# Designing a minibinder against an SseB C-terminal domain-containing protein

The target is an SseB protein C-terminal domain-containing protein from Gammaproteobacteria.

Target sequence: MNDVQLLLSAQRAMLFNISPKFRMISIDVDRAGVLQVLVIISSEVDEEEKDLMYSFAGEIEGDYSEILSTNVEFLVNCDDINLIPRLPKIVFSLYQ

Starting binder sequence: QKISETRLRRILKKHGGSKEEIKEYIMRQYGELFLSTKNPEDSASNVLVEELGPEEILEYYEEQIEEILEAIEEEEEEEEEQ

Structure prediction before any mutation:
Amino acid sequence: MNDVQLLLSAQRAMLFNISPKFRMISIDVDRAGVLQVLVIISSEVDEEEKDLMYSFAGEIEGDYSEILSTNVEFLVNCDDINLIPRLPKIVFSLYQ
Amino acid sequence: QKISETRLRRILKKHGGSKEEIKEYIMRQYGELFLSTKNPEDSASNVLVEELGPEEILEYYEEQIEEILEAIEEEEEEEEEQ
């Protein structure tokens, strides 16, 4: 898979999987074949909101055999979007 | 490239309506996600516009929506057969 394919898969996977608490979602597929997902949140998420991102990651994993597993991390951070940590590929951002 | 069964059922329960109404609803959701990811400049929406252009992106969205609609029709047929 290439970067364009990955980004298109991520956009589809975000359909109906976004909580109002999500400020930014960024991803990377590492050398071990792990899809890393970093979700920046405005406040702590409940189990349903976590399940949204587990579903998101699972849909991307299902598109590409190169992805062997997923890891989803949530980080509460309300700083300016340009100052917060991110993975190489930003797929969602509230910052307009 | 198939949307999960759980998401299909949520779409059907929340939106309802005809096939055309569901298509319009999904396309609107894509548009909102696209606009939300235009910043920063290295975000997914900007990369995709640079690499594919807006017409190819819309063709991709239309293909994905057709796959969702076909999956919905398959679910309806299976339920009728019981």

All structures and binding effects here are computational predictions, with no experimental measurements behind them.

## Trial 1: Q1Y/I26L

Binder Gln1, in the terminal loop, grazes target Arg12 and Asp63, while Ile26 in helix 2 rests against target Phe16. Together, the changes are predicted to impair binding. Leu26 still meets Phe16 and Tyr1 only brushes target Ser55 and Gly58, but binder Arg7 loses hydrogen bonds to the backbone of target Arg12 and Leu15. That loss may explain the result, though neither change can be singled out. The starting design remains the parent sequence.

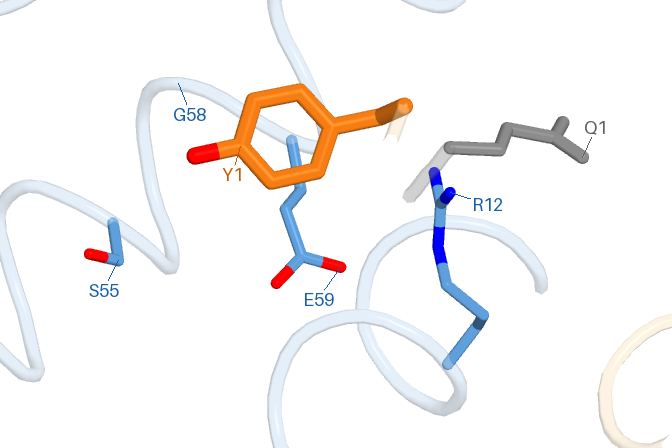
Q1Y near target Arg12, Ser55, Gly58 and Glu59, with the old binder laid onto the new pose, the old side chain in gray, the new in orange and target residues in blue. Here and below, any dashes link polar atoms that lie close in one sampled model; a bond that most other predictions lack is treated as absent in the text.

## Trial 2: D42L

Asp42, in the loop before binder helix 3, forms a salt bridge with target Arg86. Leucine here is computed to be strongly unfavorable and is dropped. The variant cannot be placed reliably on the target, perhaps because a hydrophobic side chain suits this charged spot poorly.

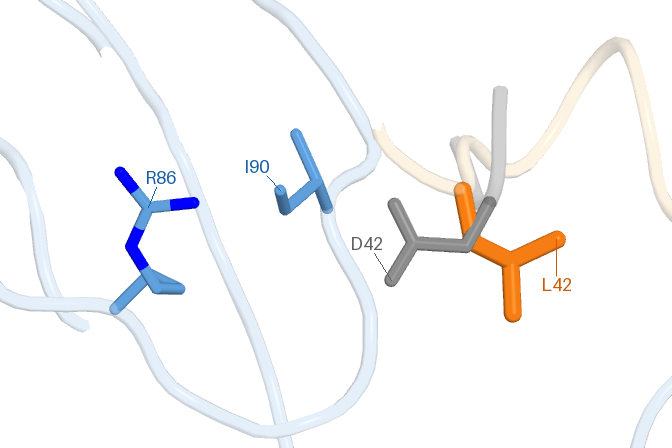
D42L with target Arg86 and Ile90.

## Trial 3: I3L/L52H

Binder Ile3 lies loosely beside target Arg12 and Glu59, and Leu52 in helix 3 sits against target Val4 and Leu8. The pair is predicted to be very harmful and is not kept. No dependable binding geometry emerges. A polar histidine plausibly mismatches the two aliphatic residues, but I3L may also contribute.

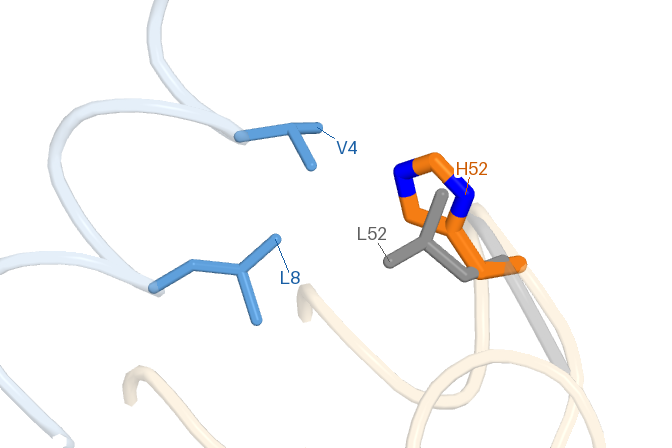
L52H with target Val4 and Leu8.

## Trial 4: S43L

Ser43, just before binder helix 3, contacts target Ile90. The change is predicted to impair binding, so serine stays. Leu43 reaches Ile90, Val91 and Phe92 on the target's strand, but binder Leu33, Ser36 and Thr37 each lose a contact. The larger side chain seems to gain its contacts at the expense of helix 2.

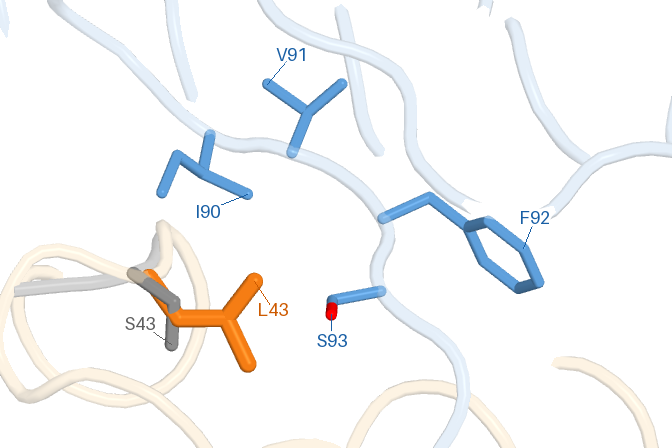
S43L with target Ile90, Val91, Phe92 and Ser93.

## Trial 5: L52N

Binder Leu52, which covers target Val4 and Leu8, now changes alone. Asparagine is predicted to impair binding severely and is discarded. The placement of the binder again becomes uncertain. Both polar replacements tried here fit the idea that this patch of the target's helix needs a hydrophobic partner.

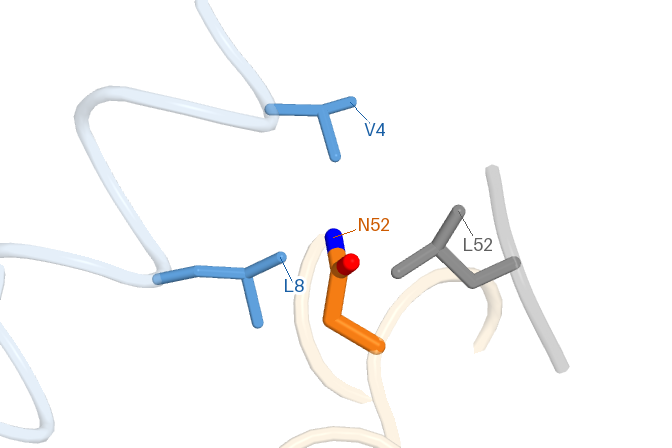
L52N with target Val4 and Leu8, the variant laid onto the earlier design's pose.

## Trial 6: A44L

Ala44 in binder helix 3 nestles against target Leu7 and Val91, and its backbone hydrogen-bonds to that of target Ile90. The change is computed to be unfavorable, and alanine stays. Leu44 touches the same two side chains, but the backbone bond disappears, as does the salt bridge from binder Asp42. The extra bulk probably holds the binder away from the strand.

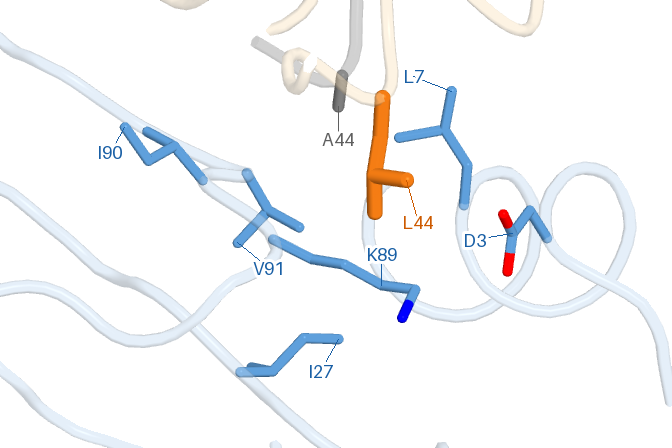
A44L with target residues including Leu7, Ile90 and Val91.

## Trial 7: L33A

Leu33 in binder helix 2 spans target Met14, Leu15 and Phe92. Trimming it to alanine is predicted to be highly harmful, and the parent sequence stands. The complex has no trustworthy arrangement, likely because a methyl group cannot fill the hydrophobic space between the target's helix and strand.

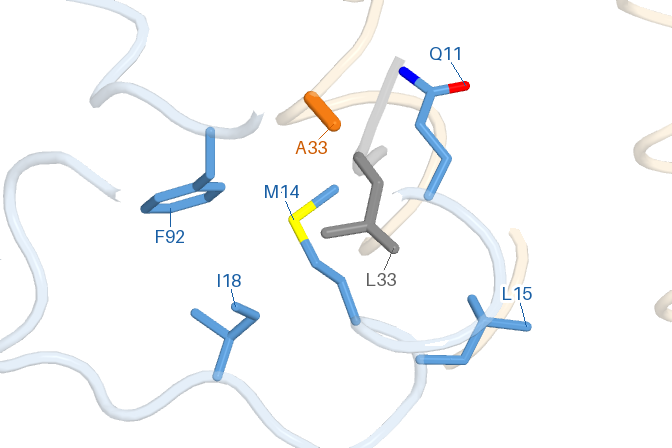
L33A with target Gln11, Met14, Leu15, Ile18 and Phe92.

## Trial 8: K2H/Y25E

Binder Lys2 makes glancing contact with target Arg12, and Tyr25 in helix 2 leans on target Phe16. These changes are predicted to improve binding, and both enter the parent sequence. His2 lies lightly against target Arg12, Glu59 and Asp63, while Glu25 still meets Phe16. Nearby, binder Gln29 gains a hydrogen bond to the Phe16 backbone and Ile26 reaches target Leu15, although some other contacts are lost. Removing a positive charge near Arg12 could help, as could the new fit around Phe16, but the two effects cannot be separated.

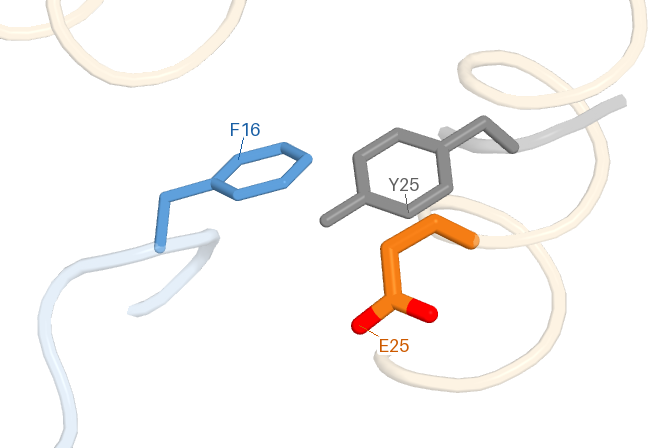
Y25E with target Phe16.

## Trial 9: K38H

Lys38, in the loop after binder helix 2, skims target Tyr95. Histidine is predicted to be harmless but offers no clear gain, so it is not adopted. His38 makes the same faint contact, suggesting that this position contributes little.

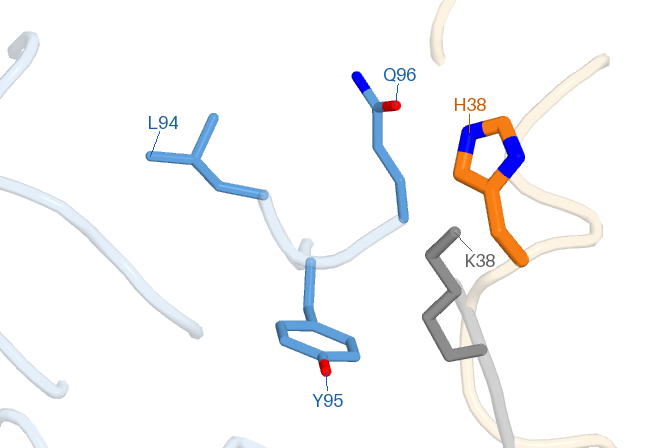
K38H with target Leu94, Tyr95 and Gln96.

## Trial 10: Y30F

Tyr30 in binder helix 2 lies against target Gln11 and Leu15. Removing its hydroxyl is computed to be about neutral, and the parent sequence keeps tyrosine. Phe30 holds on to Leu15 but leaves Gln11, with small gains and losses elsewhere. The hydroxyl appears dispensable when the ring remains.

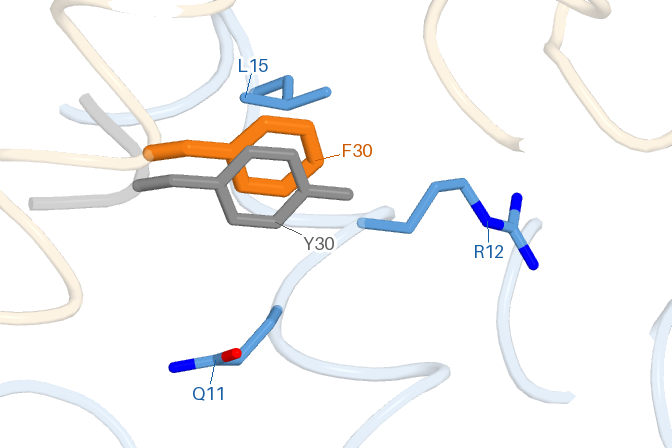
Y30F with target Gln11, Arg12 and Leu15.

## Trial 11: E51Q

Glu51 in binder helix 3 contacts target Val4. The change is predicted to be harmless, without benefit, and is not carried forward. Gln51 touches Val4 too. The contact probably depends on the side chain's shape, which both residues share, more than on its charge.

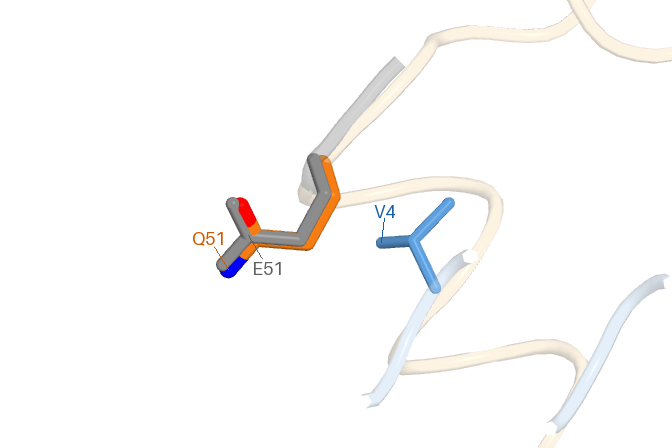
E51Q with target Val4.

## Trial 12: E25R

Binder Glu25 sits beside the ring of target Phe16. Reversing its charge is predicted to impair binding, so glutamate stays. Arg25 still meets the ring and a few contacts appear elsewhere, but binder Arg10 loses its hydrogen bond to the Phe16 backbone. A second arginine around this loop may disturb the first.

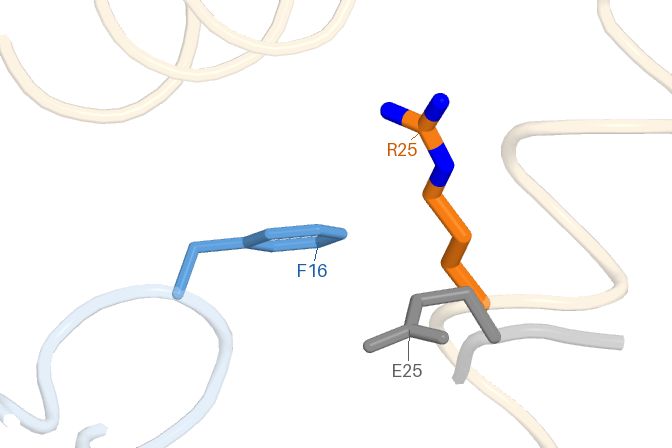
E25R with target Phe16.

## Trial 13: R7Q/Y30D

Arg7 in binder helix 1 hydrogen-bonds to the backbone of target Arg12, Ala13 and Leu15 and forms a salt bridge with target Glu59. Binder Tyr30 contacts target Gln11 and Leu15. The combination is computed to be highly unfavorable and is set aside. No convincing complex is found. Glutamine removes the charge that pairs with Glu59, and aspartate puts a charge beside a leucine, so either or both could be responsible.

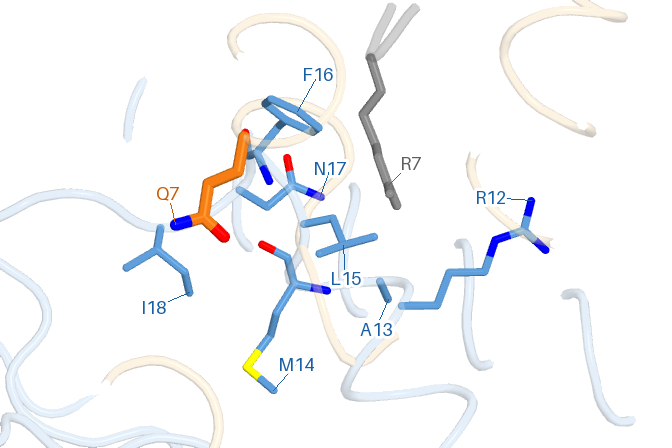
R7Q with target Arg12 through Ile18, the variant laid onto the earlier design's pose.

## Trial 14: L48F

Leu48 in binder helix 3 fits against target Val4, Leu7 and Leu8. Phenylalanine is predicted to be very harmful, and leucine is retained. The binder's position on the target is left unresolved. Both side chains are hydrophobic, so the likely problem is a large, rigid ring in a space suited to leucine.

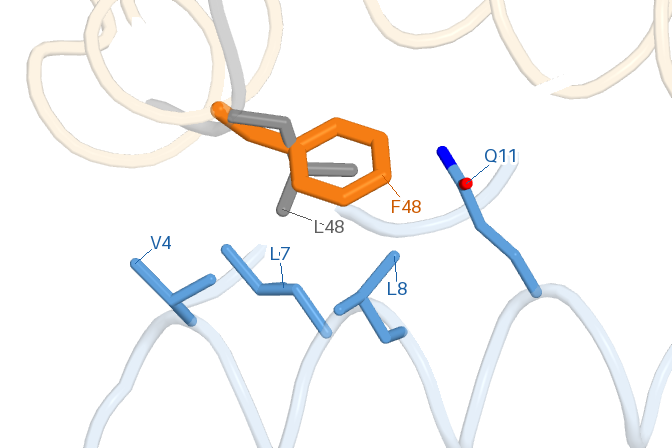
L48F with target Val4, Leu7, Leu8 and Gln11.

## Trial 15: R10K/D42L

Arg10 in binder helix 1 hydrogen-bonds to target Asn17 and the Phe16 backbone. Binder Asp42 pairs with target Arg86 and shares a backbone hydrogen bond with target Ile90. The two changes are predicted to impair binding and are not kept. Lys10 finds no lasting partner, and Leu42 only grazes Ile90, so polar contacts vanish at both sites. D42L alone was already unfavorable in the earlier parent sequence, which leaves the effect of R10K unknown.

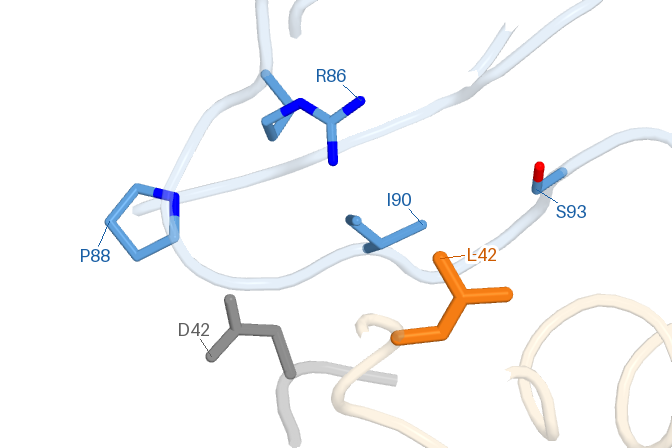
D42L with target Arg86, Pro88, Ile90 and Ser93.

## Trial 16: K38Y

Binder Lys38 has only a marginal contact with target Tyr95. Tyrosine is computed to be essentially neutral, and the parent sequence is unchanged. Tyr38 makes no persistent contact with the target, again suggesting a peripheral position. Binder Asp42 loses its salt bridge without evident cost, so that bridge alone may not explain the results with D42L.

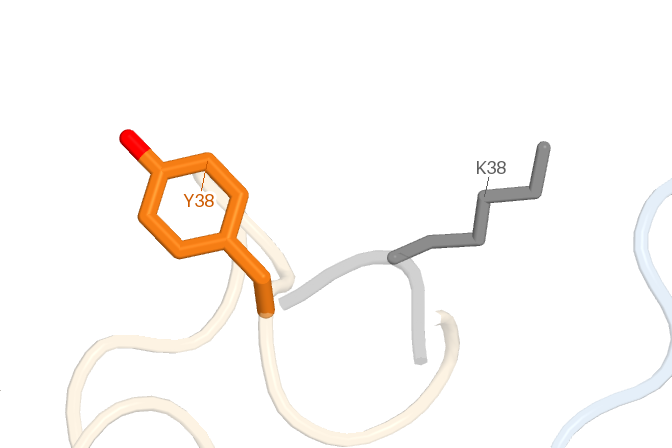
K38Y, with the old binder laid onto the new pose and no target residue close enough to be drawn.

## Trial 17: P40I

Pro40, in the loop between binder helices 2 and 3, has no consistent target contact in the current parent sequence. Isoleucine is predicted to be helpful and is carried forward. Ile40 settles against target Ile90, and binder Tyr30 regains contact with target Arg12. The added hydrophobic contact probably accounts for the gain, which comes despite loss of the Asp42 salt bridge.

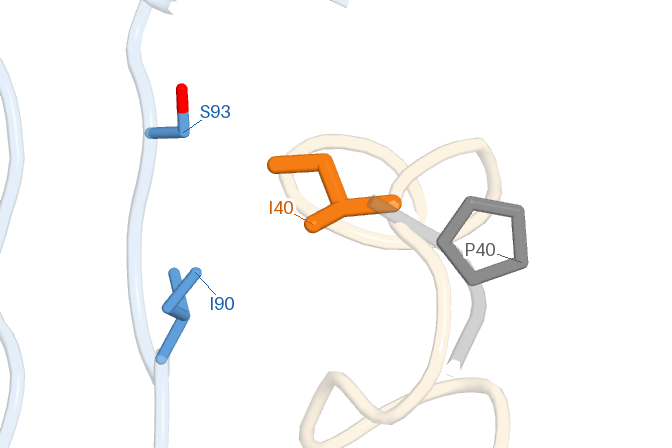
P40I with target Ile90 and Ser93.

## Trial 18: R7K

Binder Arg7 now hydrogen-bonds to the backbone of target Arg12 and Ala13, touches Leu15 and Phe16, and pairs with Glu59. It also lies close to the positive charge of Arg12. Lysine is predicted to improve binding and joins the parent sequence. Lys7 keeps the salt bridge and bonds to the backbone of target Arg12, Ala13 and Leu15, without the close approach of like charges. Binder His2 also gains hydrogen bonds to target Arg12 and Asp63. The compact amino group seems to fit among the backbone carbonyls with less repulsion.

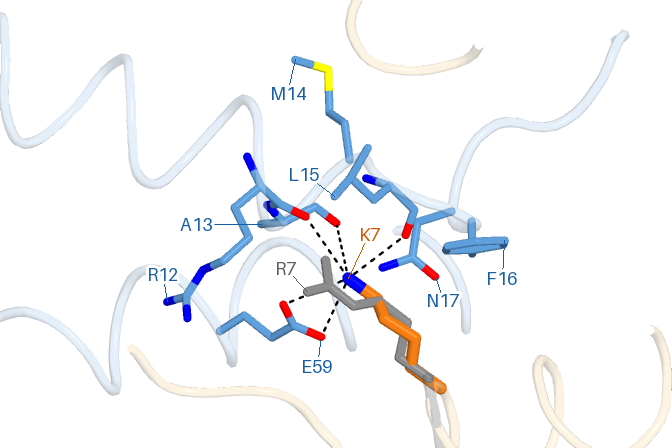
R7K with target Arg12 through Asn17 and Glu59.

## The best design

The best design carries K2H/R7K/Y25E/P40I. It is predicted to bind far better than the starting design, and its interface is modelled with confidence.

Final binder sequence: QHISETKLRRILKKHGGSKEEIKEEIMRQYGELFLSTKNIEDSASNVLVEELGPEEILEYYEEQIEEILEAIEEEEEEEEEQ

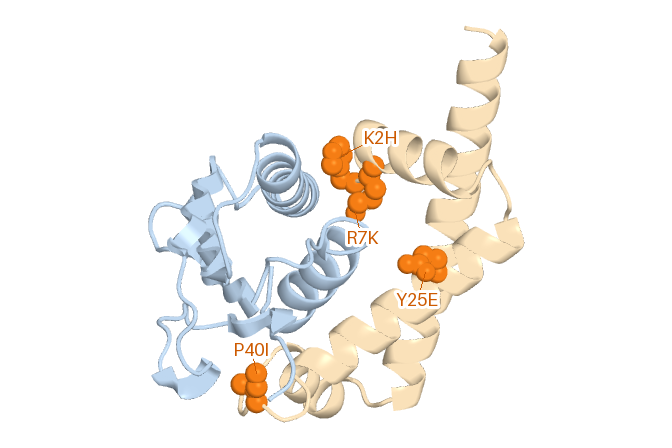
The whole final complex, with the target in pale blue, the binder in pale orange and side chains that differ from the start as orange spheres.

## What this target wants from a binder

The predictions favor well-fitted hydrophobic side chains at the center of the interface. Binder Leu33 lies against target Met14, while Leu48 and Leu52 cover the helical patch formed by target Val4, Leu7 and Leu8. Shrinking position 33, putting a bulky ring at 48 and making 52 polar are all strongly disfavored.

Along the target's strand from Ile90 to Phe92, the predictions favor isoleucine at binder position 40 but small residues at 43 and 44, where leucine appears to displace existing contacts. Aspartate is preferred to leucine at 42, although its salt bridge seems optional.

Near the target's Arg12 to Asn17 stretch, they favor a positive residue at binder position 7, with lysine ahead of arginine, to reach the backbone carbonyls and target Glu59. Binder Arg10 and Gln29 supply hydrogen bonds to the loop, and Ile11 and Ile26 flank target Phe16. Glutamate is favored over arginine at binder position 25, and His2 is supported only in combination with it. Either tyrosine or phenylalanine serves at 30, while positions 38 and 51 tolerate the changes tried without predicted gain.